Shaping a nanobody against a DUF559 domain-containing protein

The target, from Enterovirga sp. DB1703: MTRHEVKVWNWIREVLVPLGFHFRRQVPIGRYVVDFACLKQRLIVELDGEQHGRDPAIEAADRERDRLLSREGYQVLRFTNQDVDRRKIVVLDTILAALRGEWSARNPASPDVRSPYNRAN

The starting nanobody: QVQLQESGGGLVQPGGSLRLSCAASGFTFSDASNRWYRQAPGEEREFVAFITSDGGKTNYADSVKGRFTISRDNGKNTLYLQMNSLKPEDTAVYFCVALHESLGYSWGQGTQVTVSS

Structure prediction before any mutation:
Amino acid sequence: MTRHEVKVWNWIREVLVPLGFHFRRQVPIGRYVVDFACLKQRLIVELDGEQHGRDPAIEAADRERDRLLSREGYQVLRFTNQDVDRRKIVVLDTILAALRGEWSARNPASPDVRSPYNRAN
Amino acid sequence: QVQLQESGGGLVQPGGSLRLSCAASGFTFSDASNRWYRQAPGEEREFVAFITSDGGKTNYADSVKGRFTISRDNGKNTLYLQMNSLKPEDTAVYFCVALHESLGYSWGQGTQVTVSS
């Protein structure tokens, strides 16, 4: 696991698991392996590398991957390594909003994502 | 030592109002996002309201939207929930919850709100 994946996994274990949300790492779903999944809630959390958002081909592949995973009933949240380094509260609040279902929280990079936070680009 | 102390609960008639307060200590309150949750007997904890650390964004459960207002005073290290037009369905223990960047999630002990004739 990358350094940022270790951070997020530790946050999941320390904050979300005690609230009753069970996550797995490196989860095969269809033909994809996702960084983190809460299978009961059908939520996927993905961390993107530093070049993410600067390469249109990578962004197009991510959109197709997200579409296919959504067809399987999963909501996908994506965070950059910068989000993990600088915005821990935003990352956790967005994940928890999606898990609780009280508001729609989607990928923060999407302009249609309902989140308690605006995403900085 | 992190502490969250709720107050302002009590018995109120339907249609009435209450203002809950949550006094925070032991951490930098302005660095934390805050929530109100509630739990009725025999039910799971339910999200009520959310406010960002700077107070710039809020969100509410559909069941309370338009009736409840979350706010914070970072100068007093206090979170508030103004509850108007209370209904019997609002009867629950209300919890103040802070998510602090370095300390994680902290829950208060809760304050009872009872809406009954």

Residues are numbered sequentially along each chain, without an antibody numbering scheme. All structures here were predicted, and every change in binding came from a computational model judging those interfaces, with nothing measured.

The site centered on a target helix running from K88 to R100, with neighboring loop residues including R87, E102, W103 and Y117. At the start, the binder's CDR1 engaged target D93, CDR2 lay against target W103 and Y117, and CDR3 covered target I89, L92 and L96. The binder's framework reached target R100 and E102. Each step mutated the incumbent, the best design so far, and was compared with it. All mutations were in the binder.

1. The first step was S53Y+L99F. S53, in CDR2, had no steady contact, while L99, in CDR3, touched target I89 and L92. The modelled interface improved, and this became the incumbent. Y53 hydrogen-bonded to target R87 and packed against Y117, and F99 extended the CDR3 contact to target V15, D93 and L96. Both rings probably covered surface that the smaller side chains had missed, though neither can be credited separately.

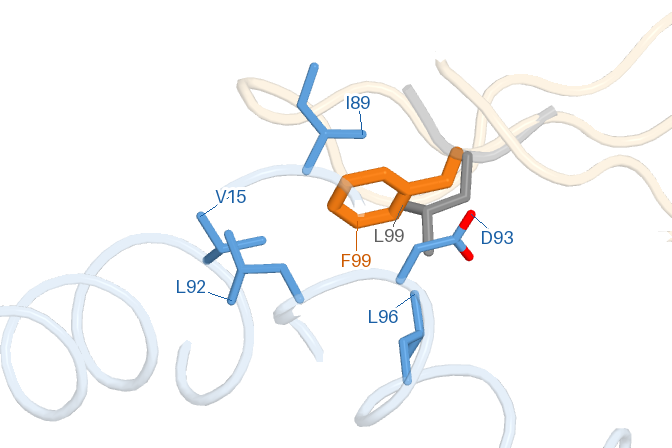
L99F beside target V15, I89, L92, D93 and L96, with the old side chain gray, the new one orange and target residues blue. The close-ups each come from a single predicted structure, whose polar contacts are dashed; the discussion ignores those that don't recur across predictions.

2. Next came N59W+Y105T. In CDR2, N59 hydrogen-bonded to the backbone of target E102; in CDR3, Y105 lay against target L96, R100 and E102, also hydrogen-bonding to the last. The pair was computed to be strongly unfavorable, and no reliable binding arrangement emerged. Tryptophan may have crowded a small polar position, or threonine may have been too short to replace the tyrosine.

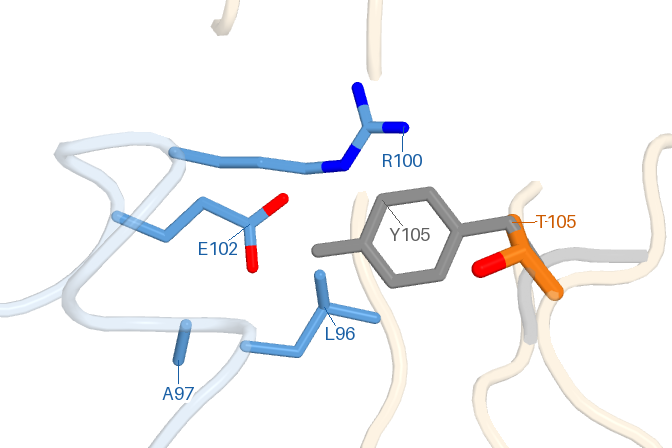
Y105T overlaid on the incumbent's pose, near target L96, R100 and E102.

3. R35N changed a CDR1 arginine that formed salt bridges with target D93 and E102. The modelled interface deteriorated sharply, and the binder could no longer be placed with confidence. Because this mutation stood alone, it pointed directly to R35. A short, neutral asparagine presumably could neither span the two carboxylates nor offset their charge.

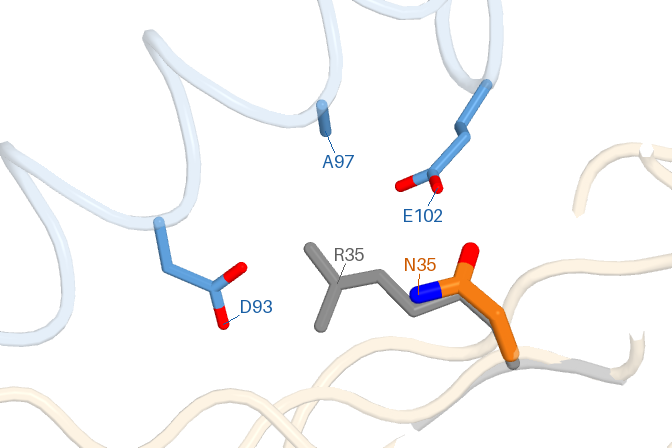
R35N overlaid on the incumbent's pose, near target D93, A97 and E102.

4. N59D+F99K altered the hydrogen-bond partner of the target's E102 backbone and the ring covering target V15, I89, L92, D93 and L96. It was predicted to be very harmful, leaving the pose uncertain. Either charge could have been responsible: aspartate would sit near a glutamate, and lysine would enter a mostly hydrophobic patch.

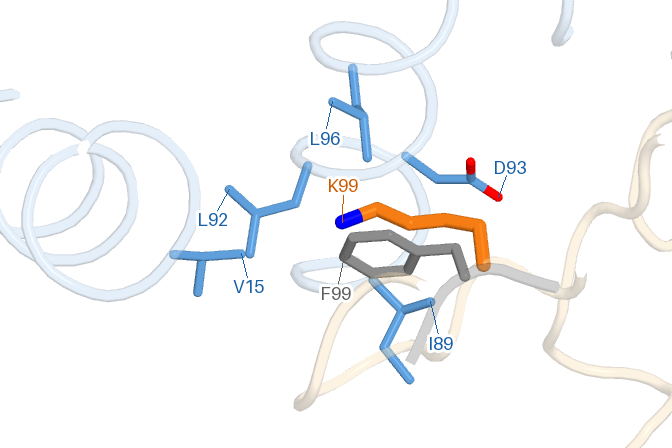
F99K overlaid on the incumbent's pose, among target V15, I89, L92, D93 and L96.

5. A32K+S33K put two lysines into CDR1. A32 only grazed target D93, whereas S33 hydrogen-bonded to it through both backbone and side chain, and also to target Y117. The result was computed to be highly unfavorable, with no dependable pose. Although D93 is acidic, there was perhaps too little room against the helix for these long side chains.

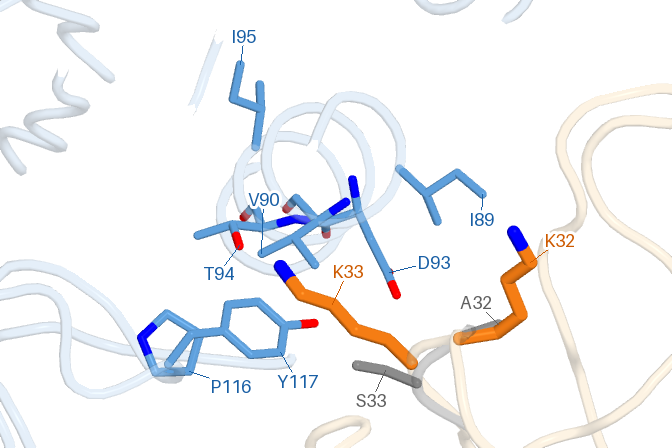
A32K+S33K overlaid on the incumbent's pose, near target V90, D93, T94 and Y117.

6. R35F+F50I replaced the arginine bridging target D93 and E102, along with a CDR2 ring resting on target A97 and E102. The modelled interface deteriorated severely, and no convincing complex was found. Given step 3, losing the arginine could have been enough, so this said little about isoleucine at position 50.

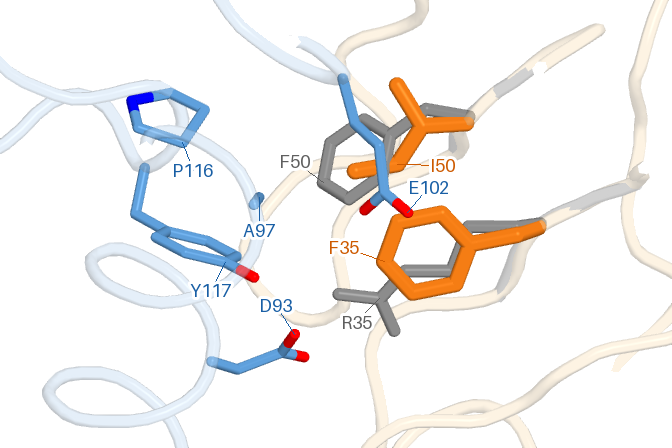
R35F+F50I overlaid on the incumbent's pose, near target D93, A97 and E102.

7. Y53F removed the hydroxyl from a tyrosine that hydrogen-bonded to target R87 and leaned on Y117. The mutation was predicted to be harmless but no gain, so the incumbent stayed. F53 packed against target R87, V90 and Y117, suggesting that ring contact could make up for the missing hydrogen bond.

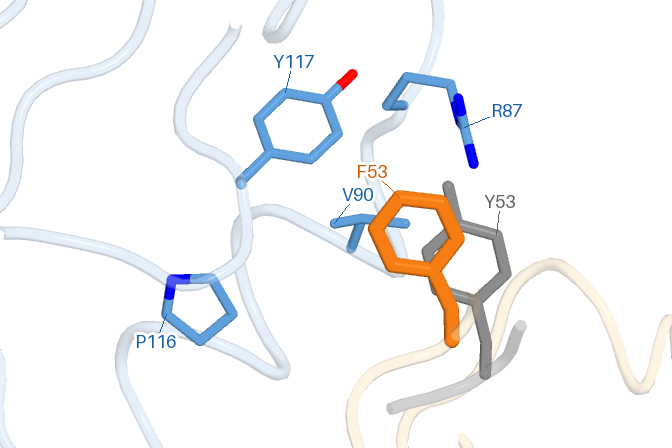
Y53F beside target R87, V90 and Y117.

8. F50L+F99P exchanged two rings, F50 on target A97 and E102, and F99 on the patch around target I89, L92 and L96. This was computed to be unfavorable. The binder shifted, with L50 only brushing its neighbors and P99 scarcely reaching target D93. The smaller side chains probably left both surfaces poorly covered, and proline may also have constrained CDR3.

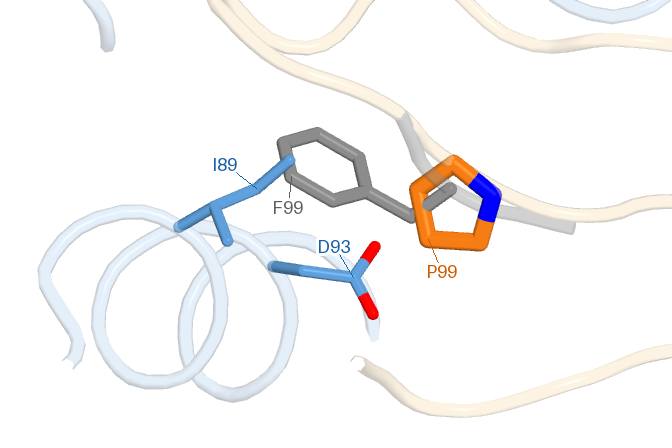
F99P near target I89 and D93, with the incumbent overlaid on the new pose.

9. F50Y added a hydroxyl to the ring lying on target A97 and E102. The modelled interface was about as good as before, and the incumbent was retained. Y50 kept both contacts and added target W103, but the pose moved, and binder S33 and T52 lost touch with target Y117. The gains and losses apparently balanced.

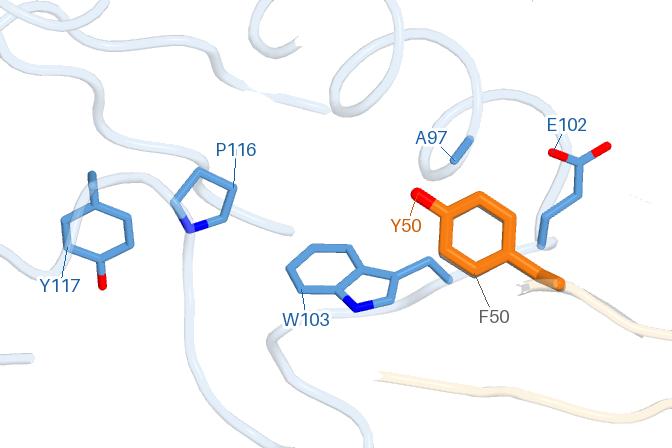
F50Y beside target A97, E102, W103 and Y117.

10. S33N changed the CDR1 serine that hydrogen-bonded to target D93 and Y117. It was predicted to be helpful and gave a new incumbent. N33 hydrogen-bonded to both D93 and T94 on the target helix, probably because its amide offered extra reach without the length or charge of lysine. Elsewhere, binder D31 gained a salt bridge with target R87 and binder F50 reached target W103, while some CDR2 contacts around target P116 to N118 disappeared.

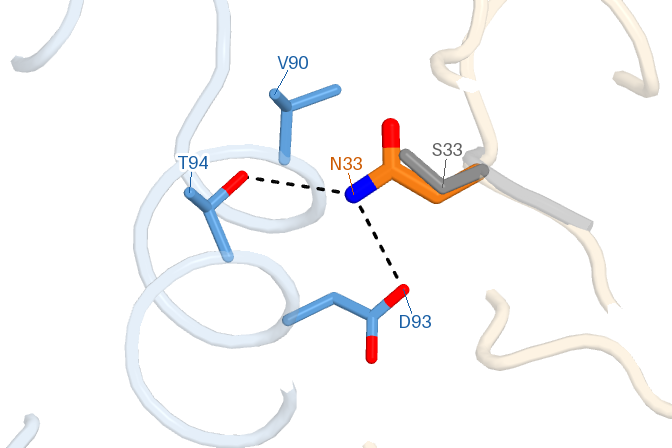
S33N beside target V90, D93 and T94, with the preceding design overlaid on the new pose.

11. F99M+E101M introduced two methionines into CDR3, where F99 covered target I89, L92, D93 and L96, and E101 touched target I89. The modelled interface deteriorated. In a shifted pose, M101 still met I89, but M99 kept only D93. Binder L103 picked up target I89 and L92, yet a flexible chain seemed a poor substitute for the broad ring, although the second mutation may have contributed.

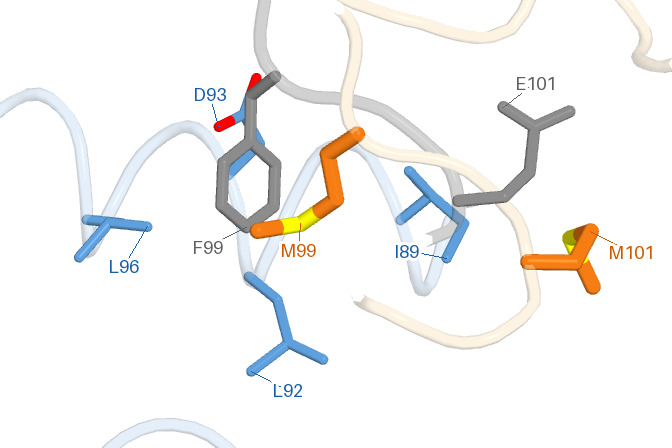
F99M+E101M near target I89, L92, D93 and L96.

12. D31R+N33S reversed the charge of the aspartate paired with target R87 and restored serine in place of the asparagine bonded to target D93 and T94. The combination was computed to be unfavorable. The binder moved, R31 barely reached target I89, and S33 returned to target D93 and Y117. Undoing step 10 probably cost something, and swapping a salt bridge for like charges may have added to the loss.

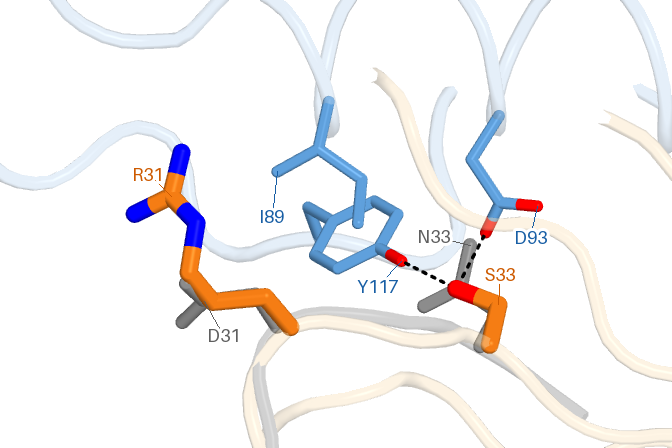
D31R+N33S near target I89, D93 and Y117, with the incumbent overlaid on the new pose.

13. K57S shortened a CDR2 lysine that lay against target W103. The prediction was that it was harmful. S57 hardly touched the tryptophan, the pose shifted, and binder Y105 lost target L96. In this setting, the serine apparently supplied nothing to replace the packing of the lysine's carbon chain.

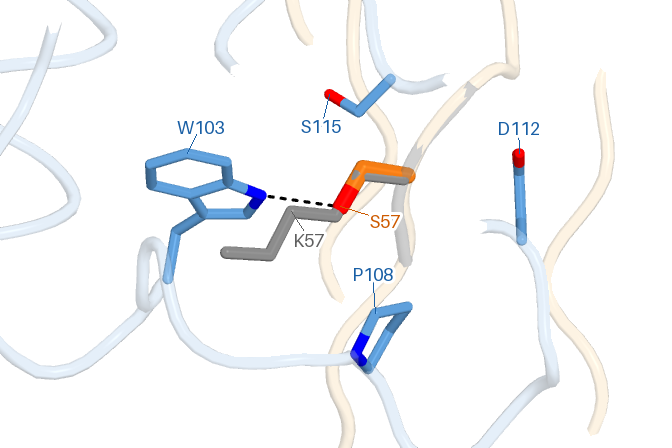
K57S near target W103, P108 and S115, with the incumbent overlaid on the new pose.

14. F50R+N59H changed two CDR2 residues: F50 rested on target A97, E102 and W103, and N59 touched target E102 and bonded to its backbone. The pair was predicted to be severely harmful, and no trustworthy pose remained. Arginine may have fitted badly where a flat, nonpolar ring had been, or histidine may have disturbed the backbone bond.

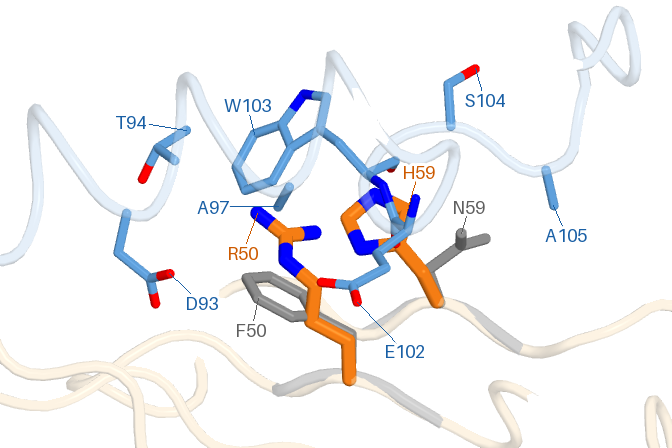
F50R+N59H overlaid on the incumbent's pose, near target D93, A97, E102 and W103.

15. Y53F+Y105L replaced two tyrosines. Y53 now packed against target R87 and V90, while Y105 touched target L96 and R100 and hydrogen-bonded to D93. The modelled interface deteriorated. Both replacements kept their packing partners, but L105 could not make the hydrogen bond. Since Y53F had been harmless on the previous incumbent, Y105L was the likelier cause.

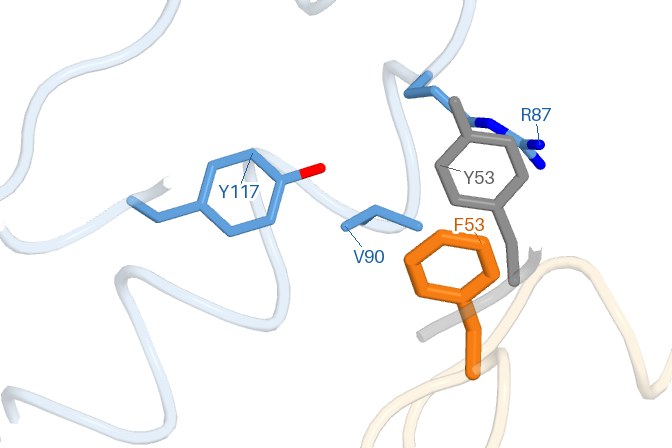
Y53F beside target R87, V90 and Y117.

16. Y53H+Y105L revisited the same tyrosines, one on target R87 and V90, the other on target D93, L96 and R100. This was computed to be unfavorable too. The pose shifted, H53 kept only V90, and L105 again packed without a hydrogen bond. As in step 15, binder E101 gained a salt bridge with target K88, which apparently did not compensate.

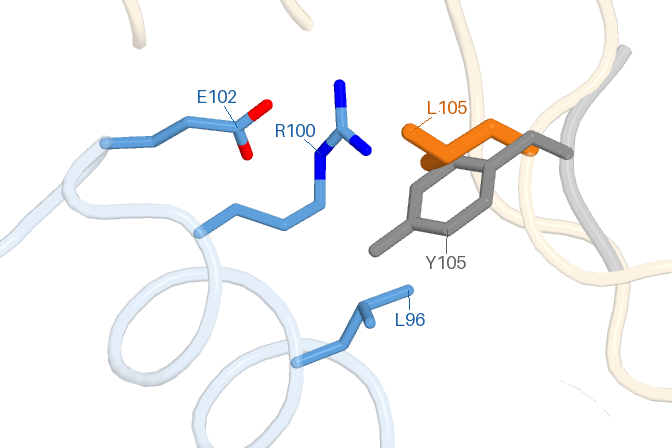
Y105L beside target L96, R100 and E102, with the incumbent overlaid on the new pose.

17. Y53W+L103F enlarged the ring on target R87 and V90 and the CDR3 leucine on target V15 and K88. The mutations were predicted to be harmful together. W53 found no additional partners, and F103 kept V15 but lost K88. The extra bulk seemed to bring no better fit, though the cost could not be assigned to either position.

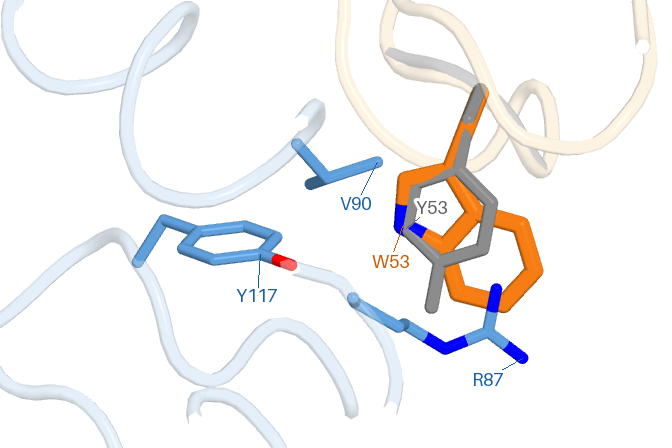
Y53W beside target R87, V90 and Y117, with the incumbent overlaid on the new pose.

18. K57S+H100T shortened the lysine on target W103 and replaced a CDR3 histidine that only grazed target I89. The modelled interface improved, and this design became the incumbent. S57 now hydrogen-bonded to target W103, while T100 remained marginal. Because K57S alone had been unfavorable on the same background, H100T made the difference in this pairing. Its own contacts did not explain why; it may have changed how CDR3 settled.

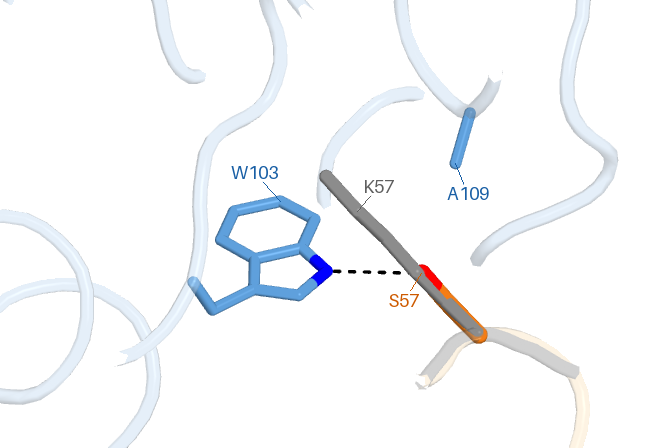
K57S beside target W103 and A109, with the preceding design overlaid on the new pose.

The best design overall came from step 18 and carried S33N+S53Y+K57S+L99F+H100T. Its interface was confidently modelled and was computed to be far more favorable than that of the start.

Its sequence: QVQLQESGGGLVQPGGSLRLSCAASGFTFSDANNRWYRQAPGEEREFVAFITYDGGSTNYADSVKGRFTISRDNGKNTLYLQMNSLKPEDTAVYFCVAFTESLGYSWGQGTQVTVSS

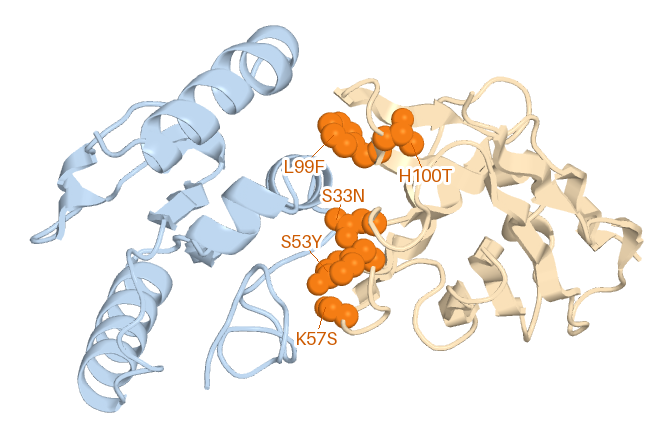
The final complex, with the target pale blue, the binder pale orange and the side chains that differ from the start shown as orange spheres.

So what did this target want from a binder? At the acidic center, the predictions favored arginine at binder position 35, bridging target D93 and E102, with asparagine at 33 bonding to target D93 and T94. Around it they favored aromatic rings: phenylalanine at 99 on the target's I89, L92 and L96 patch, phenylalanine or tyrosine at 50 over target A97 and W103, the same choice at 53 against target R87 and V90, and tyrosine at 105 for both packing and hydrogen bonding.

At the edges, the best model retained binder D31 opposite target R87, N59 on the target's E102 backbone and L103 against target V15 and K88. Serine at 57 was favored only alongside threonine at 100. The clearest thing to avoid was losing R35. The predictions also disfavored designs with lysines at 32 and 33, new charges at 50, 59 or 99, or nonaromatic residues at 50, 99 or 105, although those warnings all came from paired mutations.